# A helical minibinder against colipase-like protein 2

The target is colipase-like protein 2 from the jerboa *Jaculus jaculus*, possibly a single domain of the full protein. The binder is a helical miniprotein of 83 residues.

Target sequence: NIGDRCSHHTECLSACCLLDLDRRGAFCSSKAGRGMSCLPQTRAAINFICPCRMGLTCTSKDMICPRRCHLI

Starting binder: SPEEAKFILEILEEAVELFKVHPNLSRSKVEFIFDVVLEKIKGNKKLFKKMEKIKKRVLKSKNPSKEALKAFIKAYEDFKKEN

Predicted structure:
């Protein structure tokens, strides 16, 4: 259901209900792949940034750089 | 409550990360993000009022995207010290 409008990440097969700043809504999106920006999943219904797919860890080099997905 | 404080810190950190990923957002997109954050934190009246004031200051600035990043970092740090 990628691209479907959502209100909560549990509505999405991907488990990410991503905020879209251009469309001003939230839509089911793929989890972040290697090298992509990420955040860990929280209790929040709508994700600002998707968590990493399985096998990847969401970290940053320092406090200035965005978090990205890396191989475990 | 510790659980509510943790949730709020997570929301503030998410906002910080979003502004790191998108460093040159328009004033209207910055406003939209503030409104999403305000809705998420509305259960904490003290923080809600503080963030409303910060939103107004940021949106009046010459570079709202950069000022928003700084503001959310400070809000995170301030809230963490208090809770």

The binder's first helix lies along the target's loops, running from Arg43 and Thr42 past Leu39 and Ile49 to Pro66 and Arg67. Its second helix and the preceding loop cover the target's Leu19, Leu21 and Arg24, and both helices meet the target's Phe48.

All structures and outcomes here are computed, not measured. Each round mutates the best design so far and is compared with it.

## Round 1: Glu10Asp

With Glu10Asp, predicted binding holds. In the first helix, glutamate and aspartate both rest against the target's Thr42, so the extra methylene appears unnecessary. The mutation is not kept.

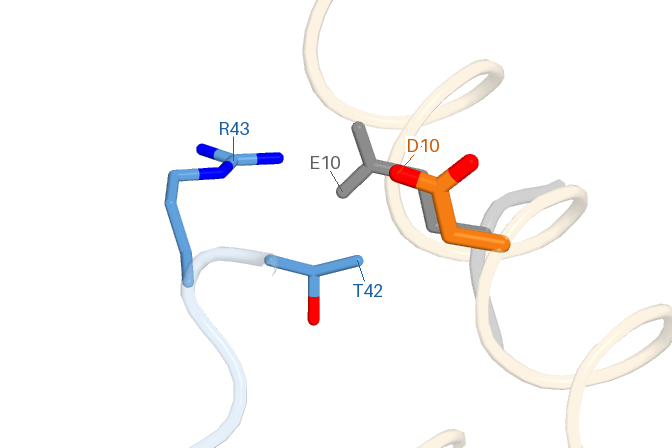
Glu10Asp beside the target's Thr42 and Arg43, with the old side chain in gray, the new in orange and target residues in blue. Only one of the repeated predictions is pictured each time, with dashes for its possible hydrogen bonds; only those that persist from model to model count as bonds in the text.

## Round 2: Leu69His

The binder bearing Leu69His is predicted to outperform the starting design. Position 69 lies in the fourth helix, where neither side chain makes lasting contact with the target. Elsewhere, the binder's Glu17 loses contact with the target's Pro66, and its Val21 with Ile49. These changes do not explain the gain. His69 is carried forward.

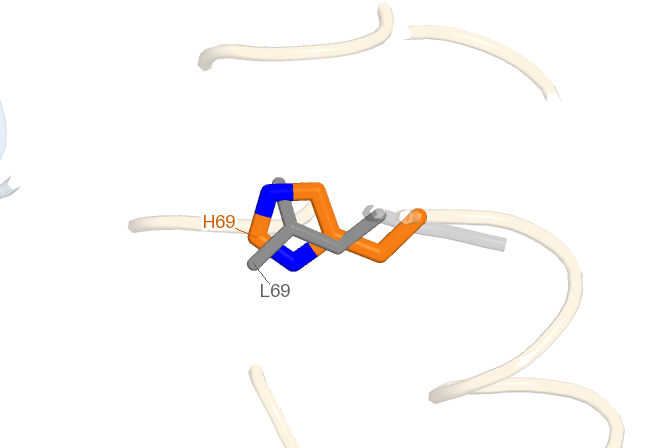
Leu69His, with no target residue near enough to be drawn.

## Round 3: Ile11Asn

Ile11Asn brings no appreciable change in computed binding. Both residues only graze the target's Ala44 from the first helix, so there is probably little hydrophobic contact to lose. Ile11 stays.

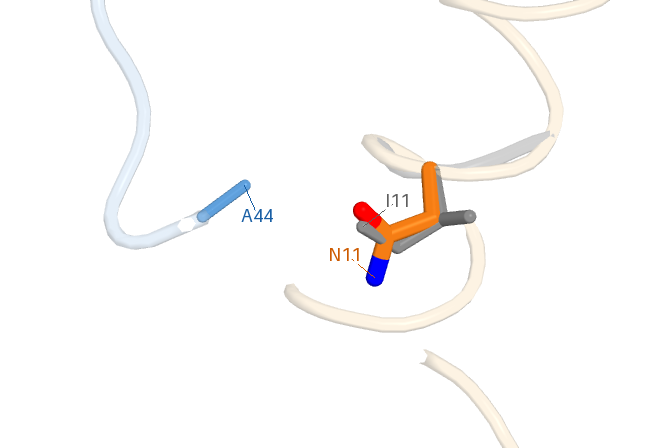
Ile11Asn near the target's Ala44.

## Round 4: Glu17Ile

The Glu17Ile variant is predicted to bind far less tightly than the best design so far. Glutamate reaches from the first helix across the target's Leu39, Ile49 and Arg67 and hydrogen-bonds to the Arg67 backbone. Isoleucine retains only Leu39. The binder's Glu13 also loses its salt bridge to Arg67, and its Lys20 lets go of Met63 and Ile64.

Glutamate offers a nonpolar stem with a hydrogen-bonding tip, and a branched hydrocarbon apparently cannot do both jobs. Glu17 stays.

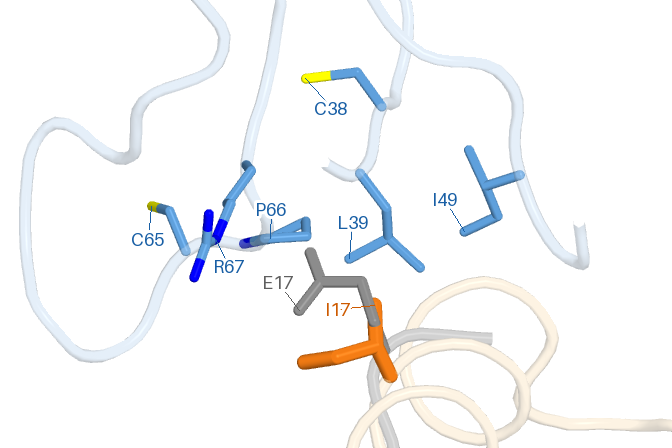
Glu17Ile among the target's Leu39, Ile49, Pro66 and Arg67.

## Round 5: Val21Ser

As a variant of the best design so far, Val21Ser is a much weaker predicted binder. Valine, late in the first helix, sits against the target's Ser37, whereas serine merely brushes Ile49 and Pro66. The binder's Glu17 loses both Ile49 and its hydrogen bond to the Arg67 backbone, and its Lys20 loses Ile64. Valine's nonpolar bulk seems to seat this end of the helix so that its neighbors can engage. The mutation is dropped.

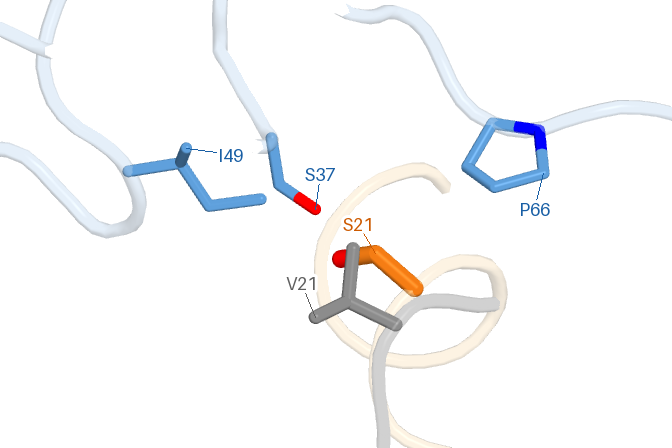
Val21Ser facing the target's Ser37, Ile49 and Pro66.

## Round 6: Leu25Arg

For Leu25Arg, the predicted strength of binding grows. Position 25, in the loop between the first two helices, lies against the target's Leu21 before and after. Arginine's aliphatic stem can preserve such packing while its charged end remains solvated, but no new contact accounts for the improvement. Arg25 is carried forward.

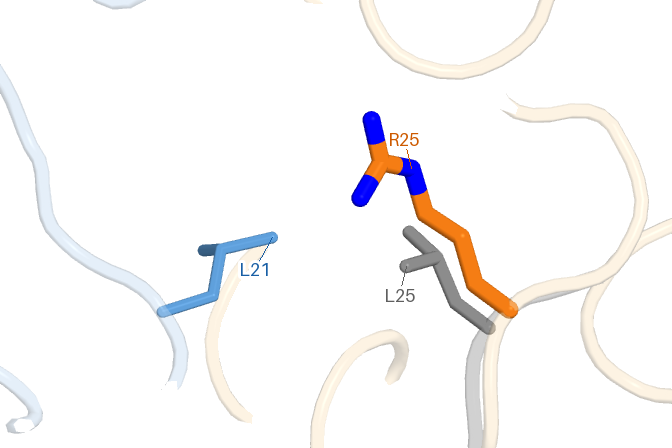
Leu25Arg beside the target's Leu21.

## Round 7: Glu13Asp

With Glu13Asp, modelled binding improves. The shorter acid keeps the salt bridge to the target's Arg67, and the binder's Glu17, one helical turn away, now forms a salt bridge to it as well. Aspartate may hold the arginine where both carboxylates can reach it. Asp13 is carried forward.

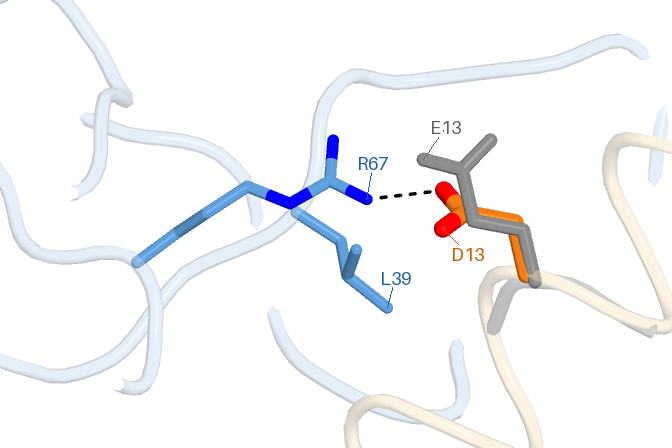
Glu13Asp with the target's Leu39 and Arg67.

## Round 8: Phe7Glu

The binder bearing Phe7Glu is predicted to perform like the best design so far. Phenylalanine, early in the first helix, covers the target's Arg43 and Ala44, while glutamate scarcely reaches Arg43. Hydrogen bonds from the binder's Glu3 to Arg43 and from its Glu14 to Thr42 disappear, and its Val21 shifts from Ser37 to Ile49. Tolerance of these losses suggests that this end of the interface contributes little. Phe7 stays.

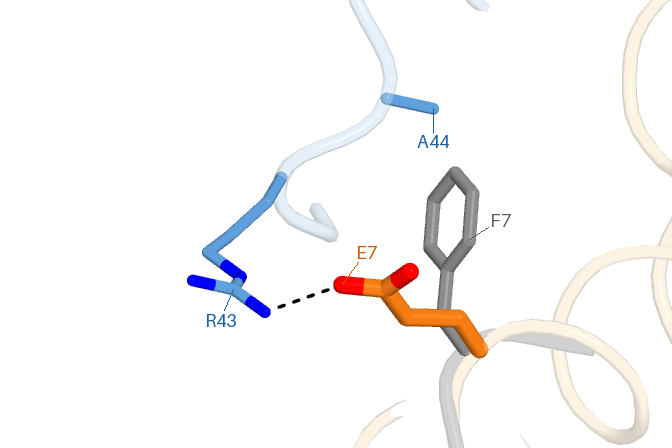
Phe7Glu beside the target's Arg43 and Ala44.

## Round 9: Glu14Asp

The computed effect of Glu14Asp on binding is negligible. In the middle of the first helix, aspartate keeps glutamate's packing against the target's Leu39 and Phe48 but gives up the hydrogen bond to Thr42. The binder's Val21 again trades Ser37 for Ile49. As in the previous round, the Thr42 bond appears dispensable. The mutation is not kept in this round.

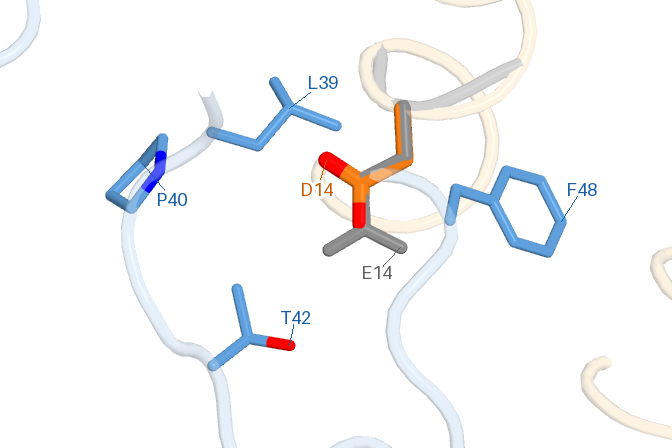
Glu14Asp among the target's Leu39, Pro40, Thr42 and Phe48.

## Round 10: Asn63Asp

The Asn63Asp variant is expected to bind about as tightly as the best design so far. Neither residue in this binder loop has a sustained contact with the target, so the added charge has no evident partner there. Asn63 stays.

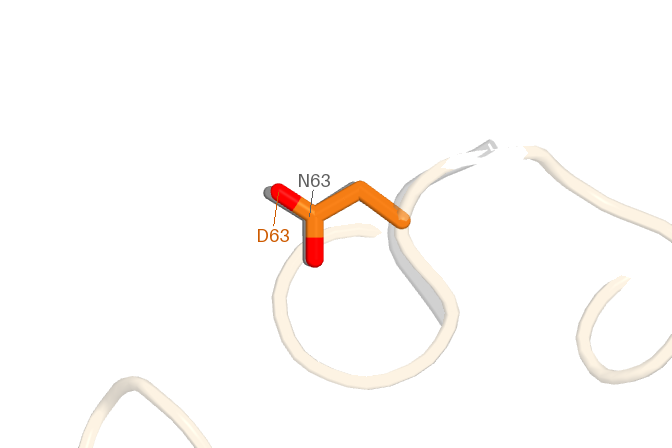
Asn63Asp, with no target residue within drawing range.

## Round 11: Glu3Asp, Glu10Thr and Arg25Gln

The variant combining Glu3Asp, Glu10Thr and Arg25Gln is a weaker predicted binder. Position 3 loses its backbone hydrogen bond with the target's Arg43, while Thr10 and Gln25 retain only glancing contact with Thr42 and Leu21, respectively. The binder's Ser28 gains a hydrogen bond to Arg24, but its Leu18 loses Ile49. Shortening several side chains may loosen both ends of the interface, though no single mutation can be blamed. All three are dropped.

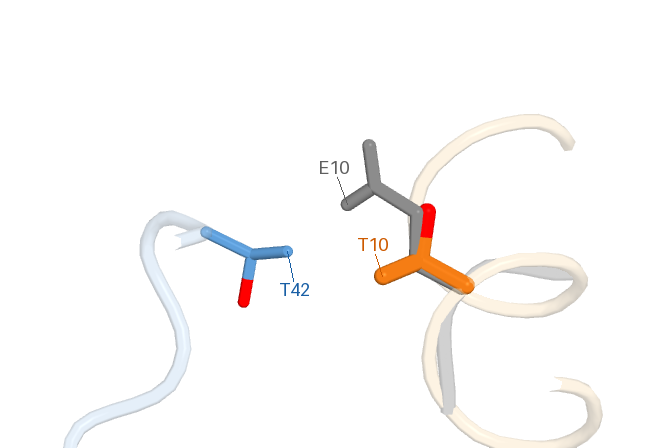
Glu10Thr beside the target's Thr42.

## Round 12: Glu17Tyr

For Glu17Tyr, the predicted strength of binding falls sharply. Glutamate supplies packing against the target's Leu39, Ile49 and Arg67, plus a backbone hydrogen bond and a salt bridge to that arginine. With tyrosine the binder cannot be placed reliably, so its new contacts are unknown. Together with the isoleucine result, this suggests that the site favors a slender, flexible acid. Glu17 stays.

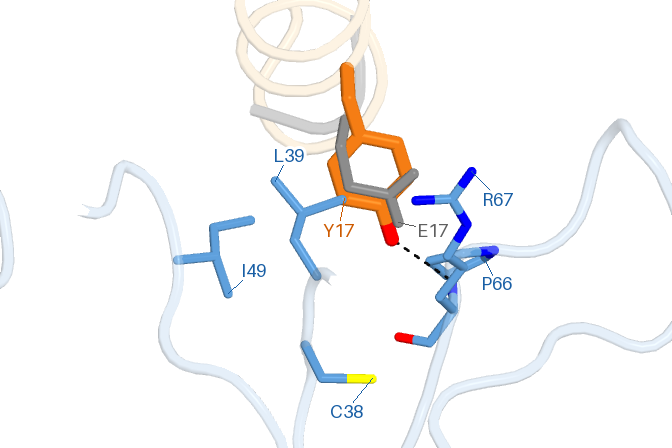
Glu17Tyr with the target's Leu39, Ile49, Pro66 and Arg67.

## Round 13: Ala15Trp

With Ala15Trp, modelled binding worsens greatly. Alanine, in the first helix, only skims the target's Phe48, whereas tryptophan packs against it. However, the binder's Leu18 loses Ile49 and its Val36 loses Leu19. The large indole probably acts as a wedge, making a local contact at the expense of the fit of both helices. Ala15 stays.

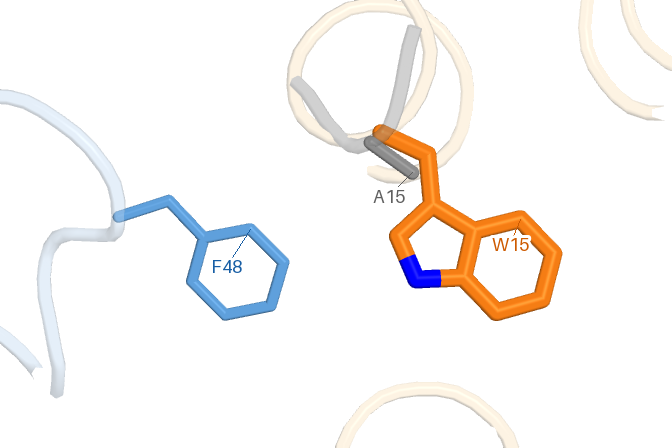
Ala15Trp against the target's Phe48.

## Round 14: Glu14Asp, Phe32Tyr and Lys40Gln

The binder bearing Glu14Asp, Phe32Tyr and Lys40Gln is predicted to outperform the best design so far. In the second helix, Tyr32 preserves the ring's contacts with the target's Leu19, Leu21 and Arg24 and adds hydrogen bonds to the backbone of Arg24 and Gly25. Gln40 surrenders lysine's hydrogen bond to the Ile46 backbone and its packing on Phe48, only brushing Ala44 and Phe48. Asp14 behaves as before, losing the Thr42 bond, and the binder's Val21 moves from Ser37 to Ile49.

Glu14Asp alone was neutral, and a hydroxyl that meets backbone groups is a plausible source of the gain. Neither Phe32Tyr nor Lys40Gln is tested alone, however, so the credit belongs to the set. All three are carried forward.

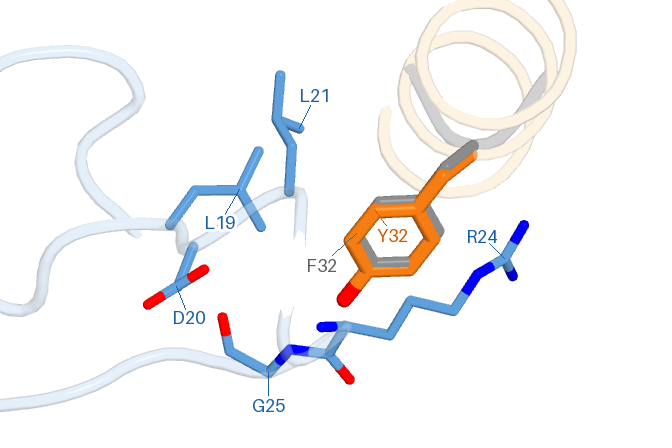
Phe32Tyr among the target's Leu19, Asp20, Leu21, Arg24 and Gly25.

## Round 15: Glu3Asn

Glu3Asn leaves computed binding essentially unchanged. The backbone hydrogen bond with the target's Arg43 disappears and nothing replaces it, again suggesting that the start of the first helix matters little. Glu3 stays.

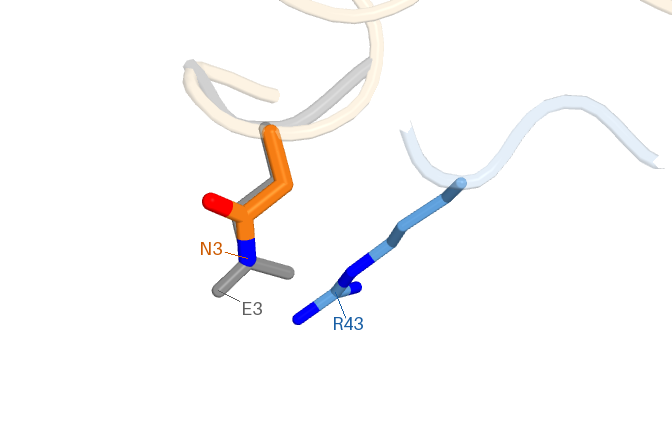
Glu3Asn near the target's Arg43.

## Round 16: Val36Ile

The Val36Ile variant is predicted to bind about as tightly as the best design so far. Both side chains reach from the second helix to the target's Leu19 and Phe48. This hydrophobic patch seems to accommodate the extra carbon without rewarding it. Val36 stays.

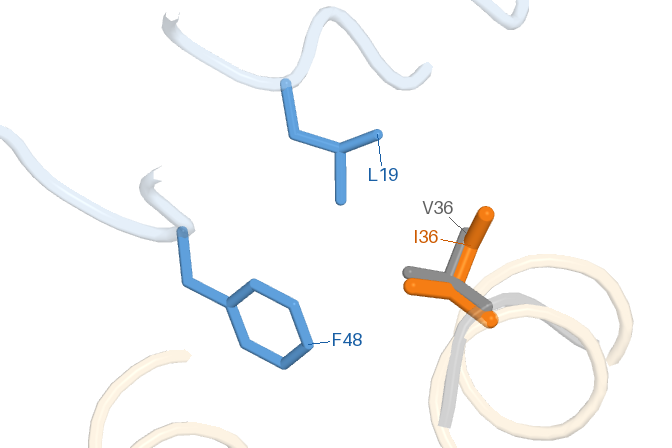
Val36Ile with the target's Leu19 and Phe48.

## Round 17: Ile33Ser

As a variant of the best design so far, Ile33Ser is a far weaker predicted binder. Isoleucine in the second helix presses against the target's Leu21, which serine hardly reaches, and the binder's Leu18 loses Ile49. A small polar residue probably leaves a gap in the hydrophobic packing. Ile33 stays.

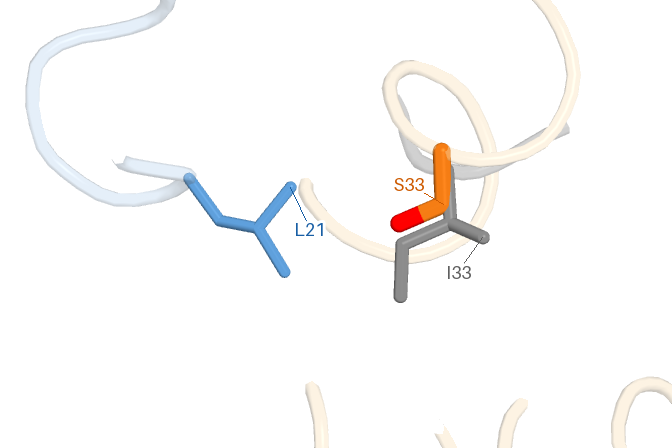
Ile33Ser beside the target's Leu21.

## The final design

The best design overall comes from round 14 and carries Glu13Asp, Glu14Asp, Leu25Arg, Phe32Tyr, Lys40Gln and Leu69His. It is predicted to bind far better than the starting design, with a confidently modelled interface.

Final binder: SPEEAKFILEILDDAVELFKVHPNRSRSKVEYIFDVVLEQIKGNKKLFKKMEKIKKRVLKSKNPSKEAHKAFIKAYEDFKKEN

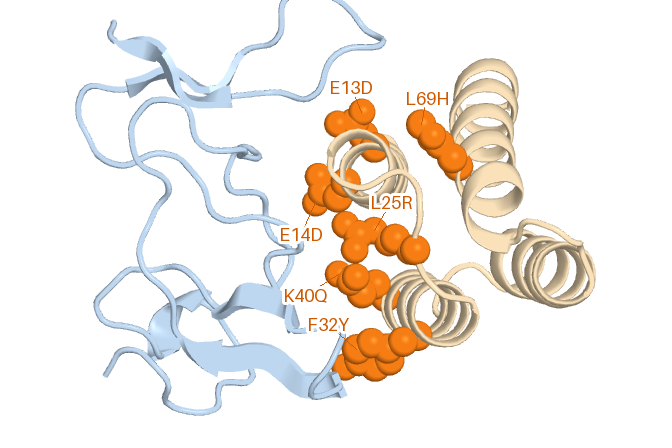
The final complex, with the target in pale blue, the binder in pale orange and the side chains that differ from the start as orange spheres.

## What this target wants

The predictions favor acids around the target's Arg67. Binder position 17 does best with glutamate, which packs across Leu39 and Ile49 while bonding to the arginine, and position 13 prefers aspartate to glutamate.

They also favor close nonpolar packing: valine at binder position 21 near the target's Ile49 and Pro66, isoleucine at 33 against Leu21, and valine or isoleucine at 36 against Leu19 and Phe48. Arginine suits position 25. Tyrosine at 32 combines packing with backbone hydrogen bonds, although its benefit is seen only alongside other mutations. Histidine at 69 helps for reasons the contacts do not reveal.

Binder positions 3, 7, 10, 11, 14 and 63 tolerate the single mutations tried, but shortening 3, 10 and 25 together is unfavorable. Above all, the predictions argue against trading Glu17 for a branched or aromatic residue, shrinking position 21 or 33 to serine, and crowding the target's Phe48 with a bulky side chain at position 15.